The site on this bacterial HD domain-containing protein posed a problem of mixed chemistry: a binder had to cover nonpolar side chains on helices and adjoining loops while accommodating the charged and hydroxyl groups among them. All structures and binding effects here were inferred by computation, not observed.

Target: MSSGLSQRFEDALTFTARLHATQTRKGTEIPYIAHLLAVASLVITHGGDQDEAIAGLFHDTIEDQGGRPTWEMIRAQFGERVAAIIDGCTDTDVQLKPPWRERKERYLHHLRAASPSVKLVAAAVCEV

Starting design: MSEEFIKALAKALRILKKYEDMSPGEELERLADFATELIRAGSPEKAEKMIKEFEKELERRRQ

Backbone model:
Amino acid sequence: MSSGLSQRFEDALTFTARLHATQTRKGTEIPYIAHLLAVASLVITHGGDQDEAIAGLFHDTIEDQGGRPTWEMIRAQFGERVAAIIDGCTDTDVQLKPPWRERKERYLHHLRAASPSVKLVAAAVCEV
Amino acid sequence: MSEEFIKALAKALRILKKYEDMSPGEELERLADFATELIRAGSPEKAEKMIKEFEKELERRRQ
Repeated sequence: MSSGLSQRFEDALTFTARLHATQTRKGTEIPYIAHLLAVASLVITHGGDQDEAIAGLFHDTIEDQGGRPTWEMIRAQFGERVAAIIDGCTDTDVQLKPPWRERKERYLHHLRAASPSVKLVAAAVCEV
Repeated sequence: MSEEFIKALAKALRILKKYEDMSPGEELERLADFATELIRAGSPEKAEKMIKEFEKELERRRQ
């Protein structure tokens, strides 16, 4: 029956807050945790569920914080669905990345084929 | 300081969840604003004051 944000979300909040404790967004003074909360808020507002909101809090983990080891911790603690959404939002792998300006366009085209959950979270990330 | 910030953020979320007339999206939006204010205040003493004022504002809304 509980449909709102749960203890599981609070656990995710504290987990991501520790990862990004002093981080700001590149080129700004905006605290990174505020950005992550804004992403989660947008996910929920557009009909996302708790797993999708939690994935929003963790969406940058592979690229910026801890990489695959941290992703594995998240998977173990928060489940396969959350981990899969984070993975789907990440377009980086072991090969060389293309030119920086073209990566966003390719990423957006990639998202057109992605699962509904990945689309929702990635769109929220782009808007924030 | 980092731990005091995290505790304050979690407490603010718990306070927000007590108010049934606020949707989860609204809760998170307000929490993001609070987190920005909290970090920019930069002090555990201000954090406690900010949480108390936040709670008072929510209680006033229900009267």

This 63-residue minibinder, which met the target through its first two helices, was the initial working design. Each candidate was made from, and compared with, the working design of the moment. Substitutions and numbered residues belong to the binder unless marked as the target's.

## Candidate 1

Leu13Phe and Leu28Tyr were examined together. Leu13 had touched target Phe9 and Glu10, while Leu28 lay against target Leu5, Phe9, Ala40 and Ser41. Predicted binding was diminished. No reliable pose emerged, perhaps because one or both rings crowded the interface.

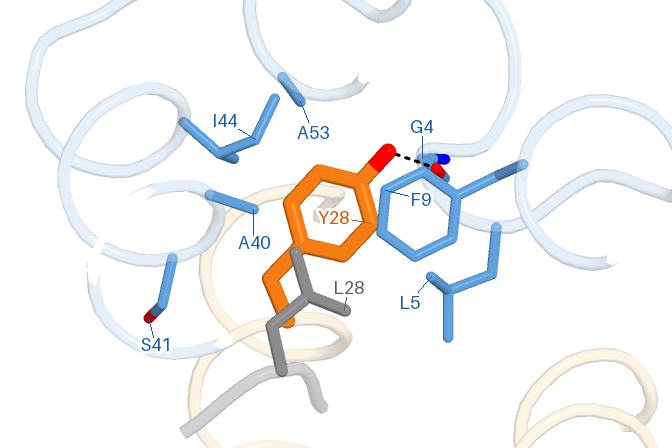
Leu28Tyr near target Leu5, Phe9, Ala40 and Ser41, with the old side chain gray, the new one orange and target residues blue. The close-ups each come from a single predicted structure, whose polar contacts are dashed; the discussion ignores those that don't recur across predictions.

## Candidate 2

Ala10Val enlarged a side chain resting on target Glu10. Judged against the working design, it improved predicted binding and was kept. Val10 only grazed target Glu10, Leu13 and Thr14. The binder's Leu13 lost contact with target Glu10, but Lys17 gained a salt bridge to it, so the benefit may have been indirect.

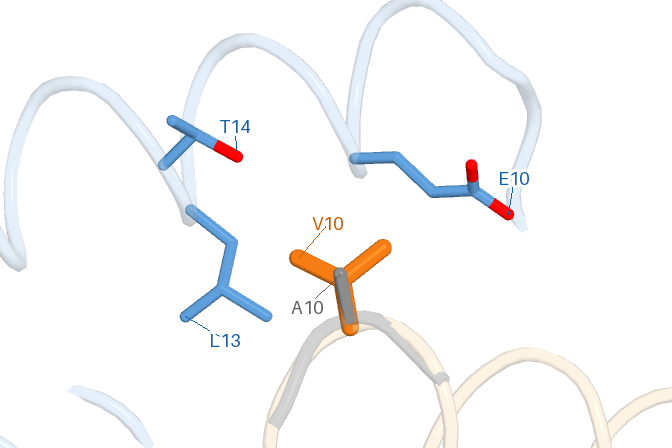
Ala10Val beside target Glu10, Leu13 and Thr14.

## Candidate 3

Leu28His altered the leucine over target Leu5 and Phe9, while Thr36Pro and Ile39Leu replaced residues touching target Pro31. This variant's computed binding was far weaker, and its placement uncertain. Histidine may have been too polar for that patch, or proline may have disrupted the second helix.

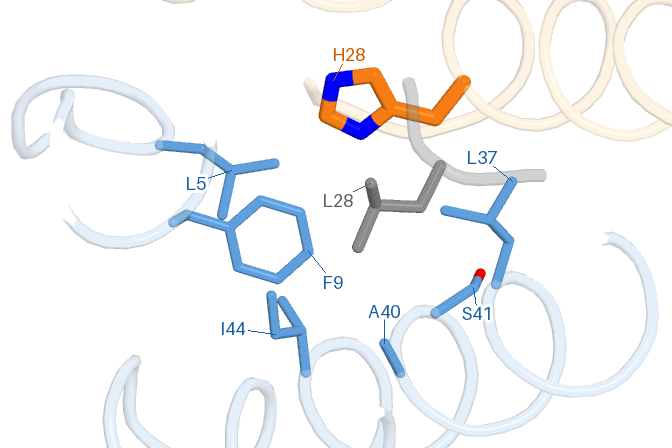
Leu28His, overlaid on the earlier pose, near target Leu5, Phe9 and Ser41.

## Candidate 4

Pro24 had contacted target Leu5, and Glu29 had brushed target Ser41. I read Pro24Ala with Glu29Arg as a predicted gain, and both were carried forward. Each new residue kept its predecessor's contact, while Leu9 newly reached target Ile33. The binder may have settled differently, but neither substitution could be credited alone.

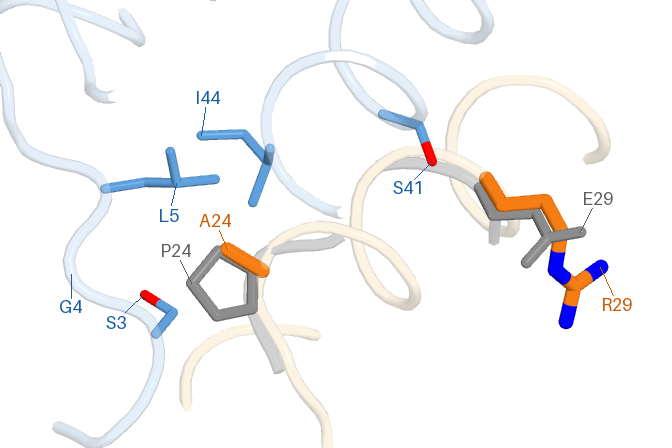
Pro24Ala and Glu29Arg near target Leu5, Ser41 and Ile44.

## Candidate 5

Val10 had grazed target Glu10, Leu13 had touched target Phe9, and Arg14 had formed a salt bridge with target Glu10. Swapping in Val10Asp, Leu13Tyr and Arg14Lys gave a much weaker predicted binder. The model found no convincing arrangement. Aspartate could have repelled the target's glutamate, and tyrosine could have been too bulky.

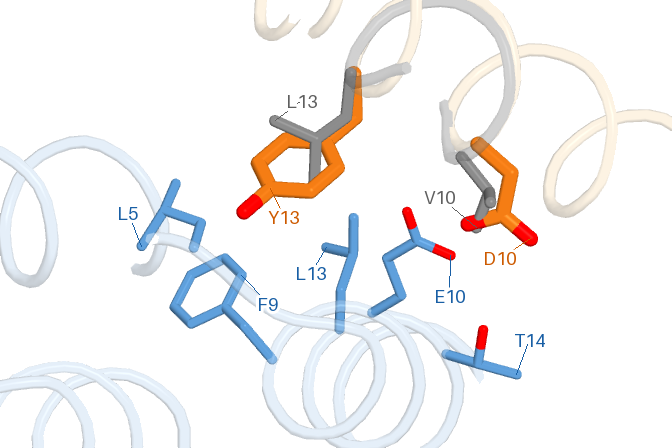
Leu13Tyr and Val10Asp, overlaid on the earlier pose, near target Phe9, Glu10 and Thr14.

## Candidate 6

Glu53Arg reversed a charge on the third helix, where the glutamate had no lasting target contact. I flagged it as probably neutral for predicted affinity and it was not kept. Arginine also stayed clear of the target, which likely explained the indifference.

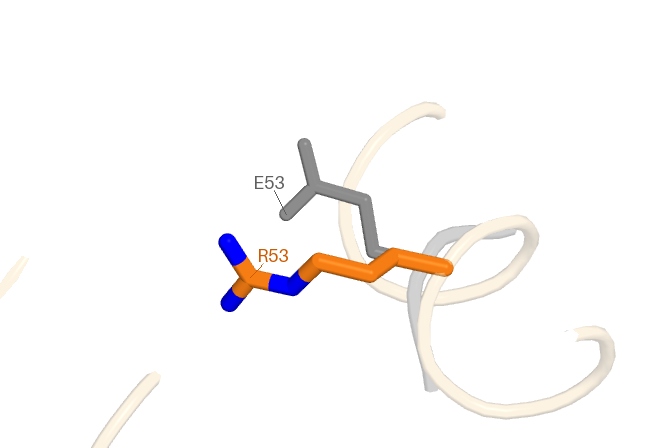
Glu53Arg, with no target residue near enough to draw.

## Candidate 7

Glu3Ser and Glu27Asp were examined next. Glu3 had formed a salt bridge with target Arg18, and Glu27 had skimmed target Ser3 and Leu5. Modelled binding was diminished. Neither replacement held a contact, and Met1 lost both its backbone hydrogen bond to target Ala21 and its contact with target Ile33. Removing the salt bridge may have loosened the binder's N-terminus.

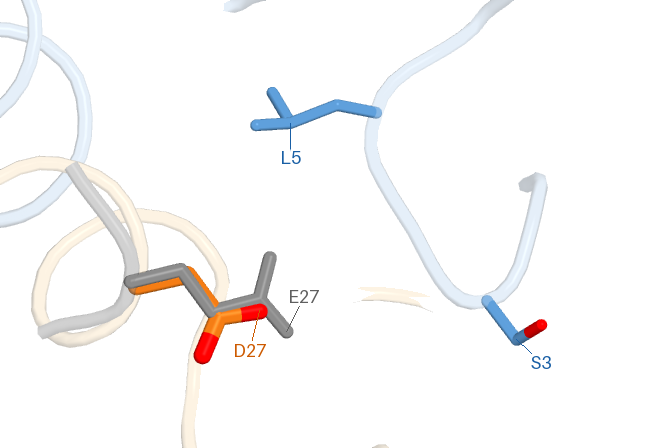
Glu27Asp near target Ser3 and Leu5.

## Candidate 8

Leu9Ser, Glu20Asn and Leu31Trp replaced residues touching target Ile33, Ser2 and Leu37, respectively. Against the working design, they greatly reduced predicted binding. No dependable pose remained. Serine may have left a nonpolar surface uncovered, or tryptophan may have lacked room.

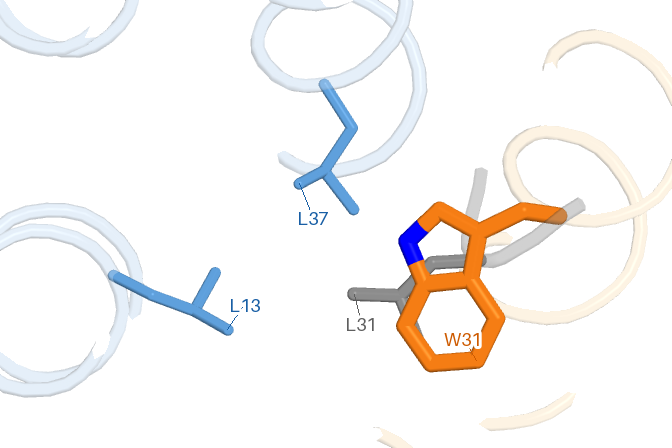
Leu31Trp, overlaid on the earlier pose, near target Leu13 and Leu37.

## Candidate 9

Glu20Asp, Glu27Ile and Phe54Leu came together. Glu20 had touched target Ser2, Glu27 had skimmed target Ser3 and Leu5, and Phe54 had no steady target partner. This variant's computed binding was stronger, and it became the working design. Ile27 packed against target Leu5, while Asp20 and Leu54 held no target contact. The added nonpolar contact was a plausible cause, though it was not isolated.

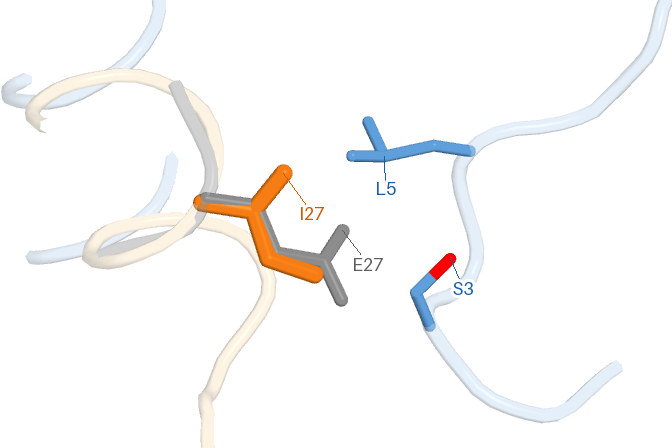
Glu27Ile near target Ser3 and Leu5.

## Candidate 10

Phe5 had rested on target Ile33, and Thr36 and Ile39 on target Pro31. I counted Phe5Lys, Thr36Ile and Ile39Gly as a predicted gain, and all were retained. Ile36 met target Ile30 and Ala34, and Leu9 gained target Leu37. Lys5 held no contact, Gly39 scarcely reached target Pro31, and Ala32 lost target Ala34. The new hydrophobic packing may have outweighed those losses.

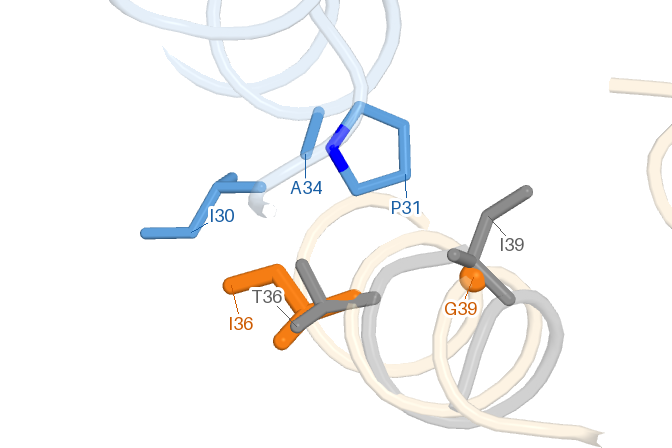
Thr36Ile and Ile39Gly near target Ile30, Pro31 and Ala34.

## Candidate 11

Leu28 had covered the patch around target Phe9, and Leu31 had touched target Leu37. With Leu28Lys and Leu31Glu swapped in, the binder was predicted to be far weaker. It lacked a credible pose, probably because burying charges against nonpolar side chains costs them their hydration.

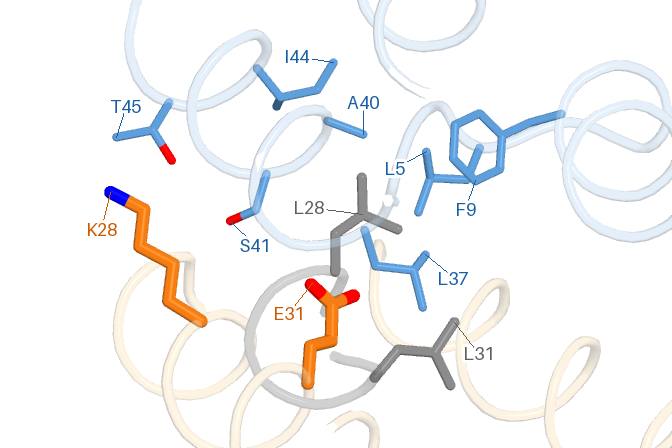
Leu28Lys and Leu31Glu, overlaid on the earlier pose, near target Phe9, Leu37 and Ser41.

## Candidate 12

Leu28Trp and Ala35Ile enlarged residues lying against the target's Phe9 patch and Ala34, respectively. I flagged a large predicted affinity loss. Trp28 additionally reached target Leu37 and Leu57, Ile35 added target Pro31 and Ile33, and Val10 leaned on target Glu10. However, Leu9 lost target Ile33 and Leu37, and Lys17 lost its salt bridge. The added bulk seemed to displace the first helix.

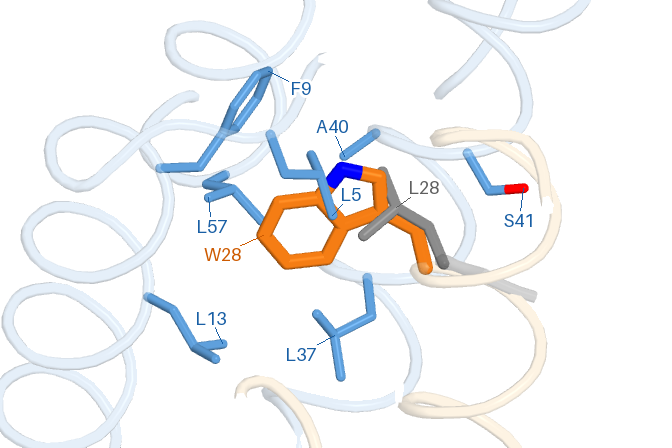
Leu28Trp among target Leu5, Phe9, Leu37 and Leu57.

## Candidate 13

Leu28Ile and Leu31Lys were examined at the leucines covering target Phe9 and Leu37. Predicted binding was sharply diminished, with no trustworthy placement. Lysine's charge was a likely culprit, though isoleucine's branching might also have fitted poorly.

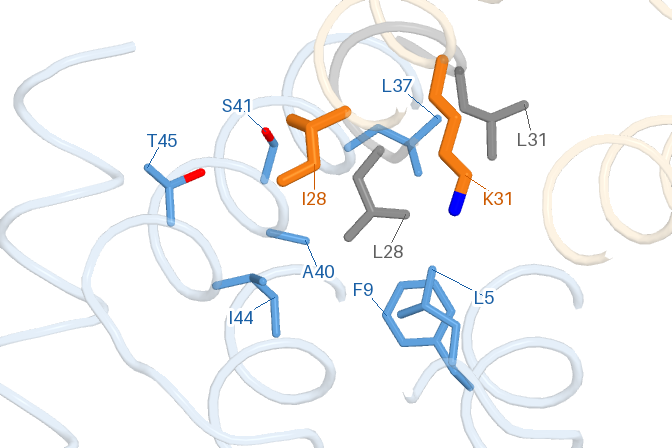
Leu28Ile and Leu31Lys, overlaid on the earlier pose, near target Phe9, Leu37 and Ala40.

## Candidate 14

Leu31Ala shortened the side chain on target Leu37, and Glu53Arg again changed a residue away from the interface. Judged against the working design, the pair left predicted binding about the same and was set aside. Ala31 still touched target Leu37 and Arg53 stayed clear, suggesting that a small nonpolar group sufficed at position 31.

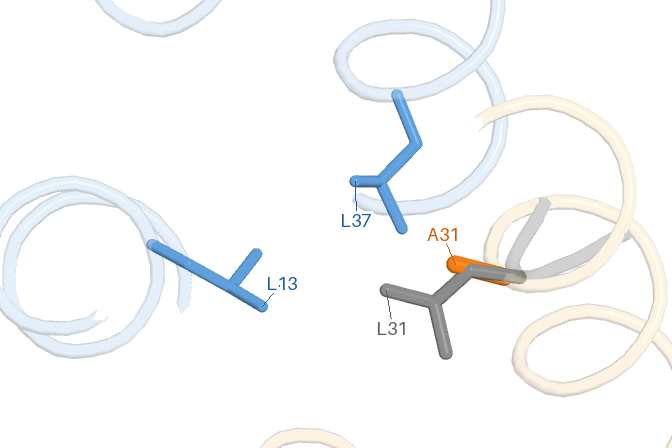
Leu31Ala near target Leu13 and Leu37.

## Candidate 15

Glu3Ile and Arg14Val replaced the salt-bridge partners of target Arg18 and Glu10, while Leu13Lys replaced a residue touching target Phe9 and Leu13. This variant's modelled binding was far weaker, and its pose unresolved. Lost ion pairs and a charge on the nonpolar face could each have contributed.

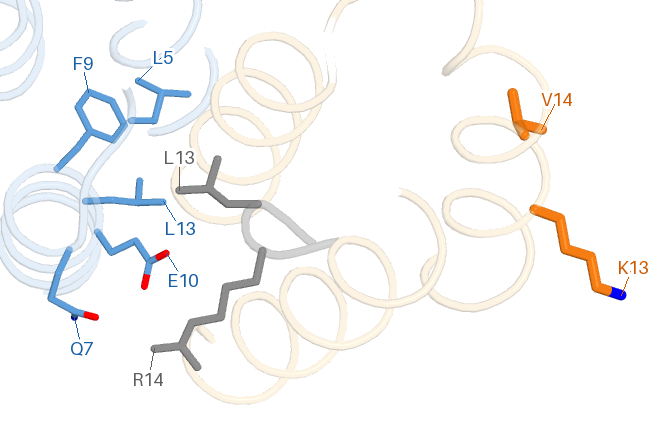
Leu13Lys and Arg14Val, overlaid on the earlier pose, near target Phe9, Glu10 and Leu13.

## Candidate 16

Leu13Ile reshaped the side chain against target Phe9 and Leu13. I saw little change in predicted binding, and the working design stood. Ile13 kept those contacts and added target Glu10, while Leu9 lost target Leu37. Similar size and hydrophobicity probably made the exchange tolerable.

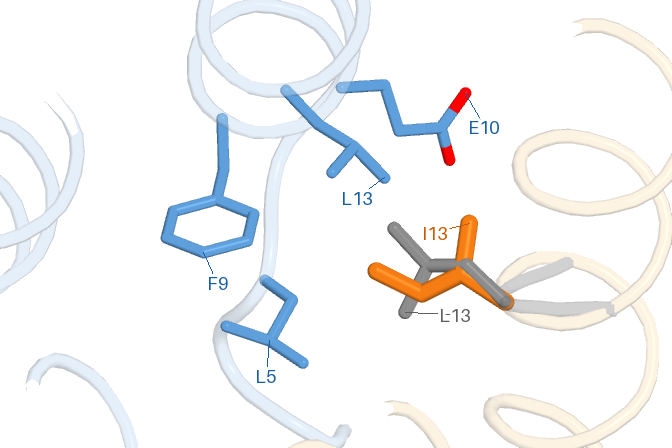
Leu13Ile near target Phe9, Glu10 and Leu13.

## Candidate 17

Ile6 had touched target Ala17 and Arg18, Arg14 had paired with target Glu10, and Ala24 had touched target Leu5. Swapping in Ile6Arg, Arg14Val and Ala24Leu made a much weaker predicted binder. Leu24 added target Phe9 and Ile44, and Lys17 packed against target Glu10, but Arg6 and Val14 held no contacts. Glu3 lost its salt bridge, and Leu9 lost target Leu13 and Leu37. The first helix apparently loosened, perhaps partly through repulsion between Arg6 and target Arg18.

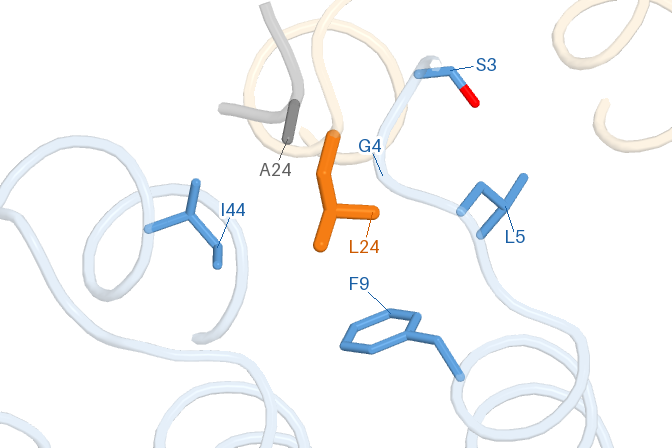
Ala24Leu near target Leu5, Phe9 and Ile44.

## What the predictions favored

Candidate 10 was the best overall, with a confidently modelled interface and far better predicted binding than the start. It carried Phe5Lys, Ala10Val, Glu20Asp, Pro24Ala, Glu27Ile, Glu29Arg, Thr36Ile, Ile39Gly and Phe54Leu.

Final design: MSEEKIKALVKALRILKKYDDMSAGEILRRLADFAIELGRAGSPEKAEKMIKELEKELERRRQ

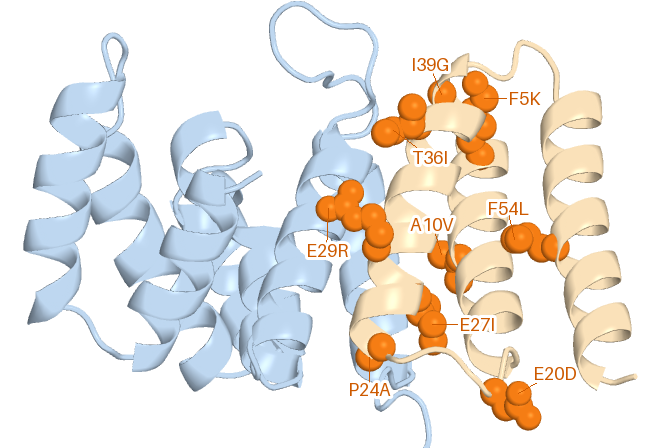
The final complex, target pale blue and binder pale orange, with side chains changed from the start as orange spheres.

The predictions favored an aliphatic center: Leu28 against target Leu5, Phe9, Ala40 and Ser41, Leu9 against target Leu13, Ile33 and Leu37, and leucine or isoleucine at position 13 against target Phe9. Around it, Ile6 met target Ala17 and Arg18, Ile27 met target Leu5, and Ile36 met target Ile30 and Ala34. Valine was preferred to alanine at position 10, and either leucine or alanine served at 31.

At the edges, the favored design paired Glu3 with target Arg18, and Arg14 and Lys17 with target Glu10. Backbone hydrogen bonds linked Met1 to target Ala21 and Gly25 to target Ser41.

The predictions argued against aromatic or charged side chains at positions 13, 28 and 31, and against removing the salt bridges, although those changes always came in combinations. Extra contacts from larger side chains did not pay when the first helix lost its own.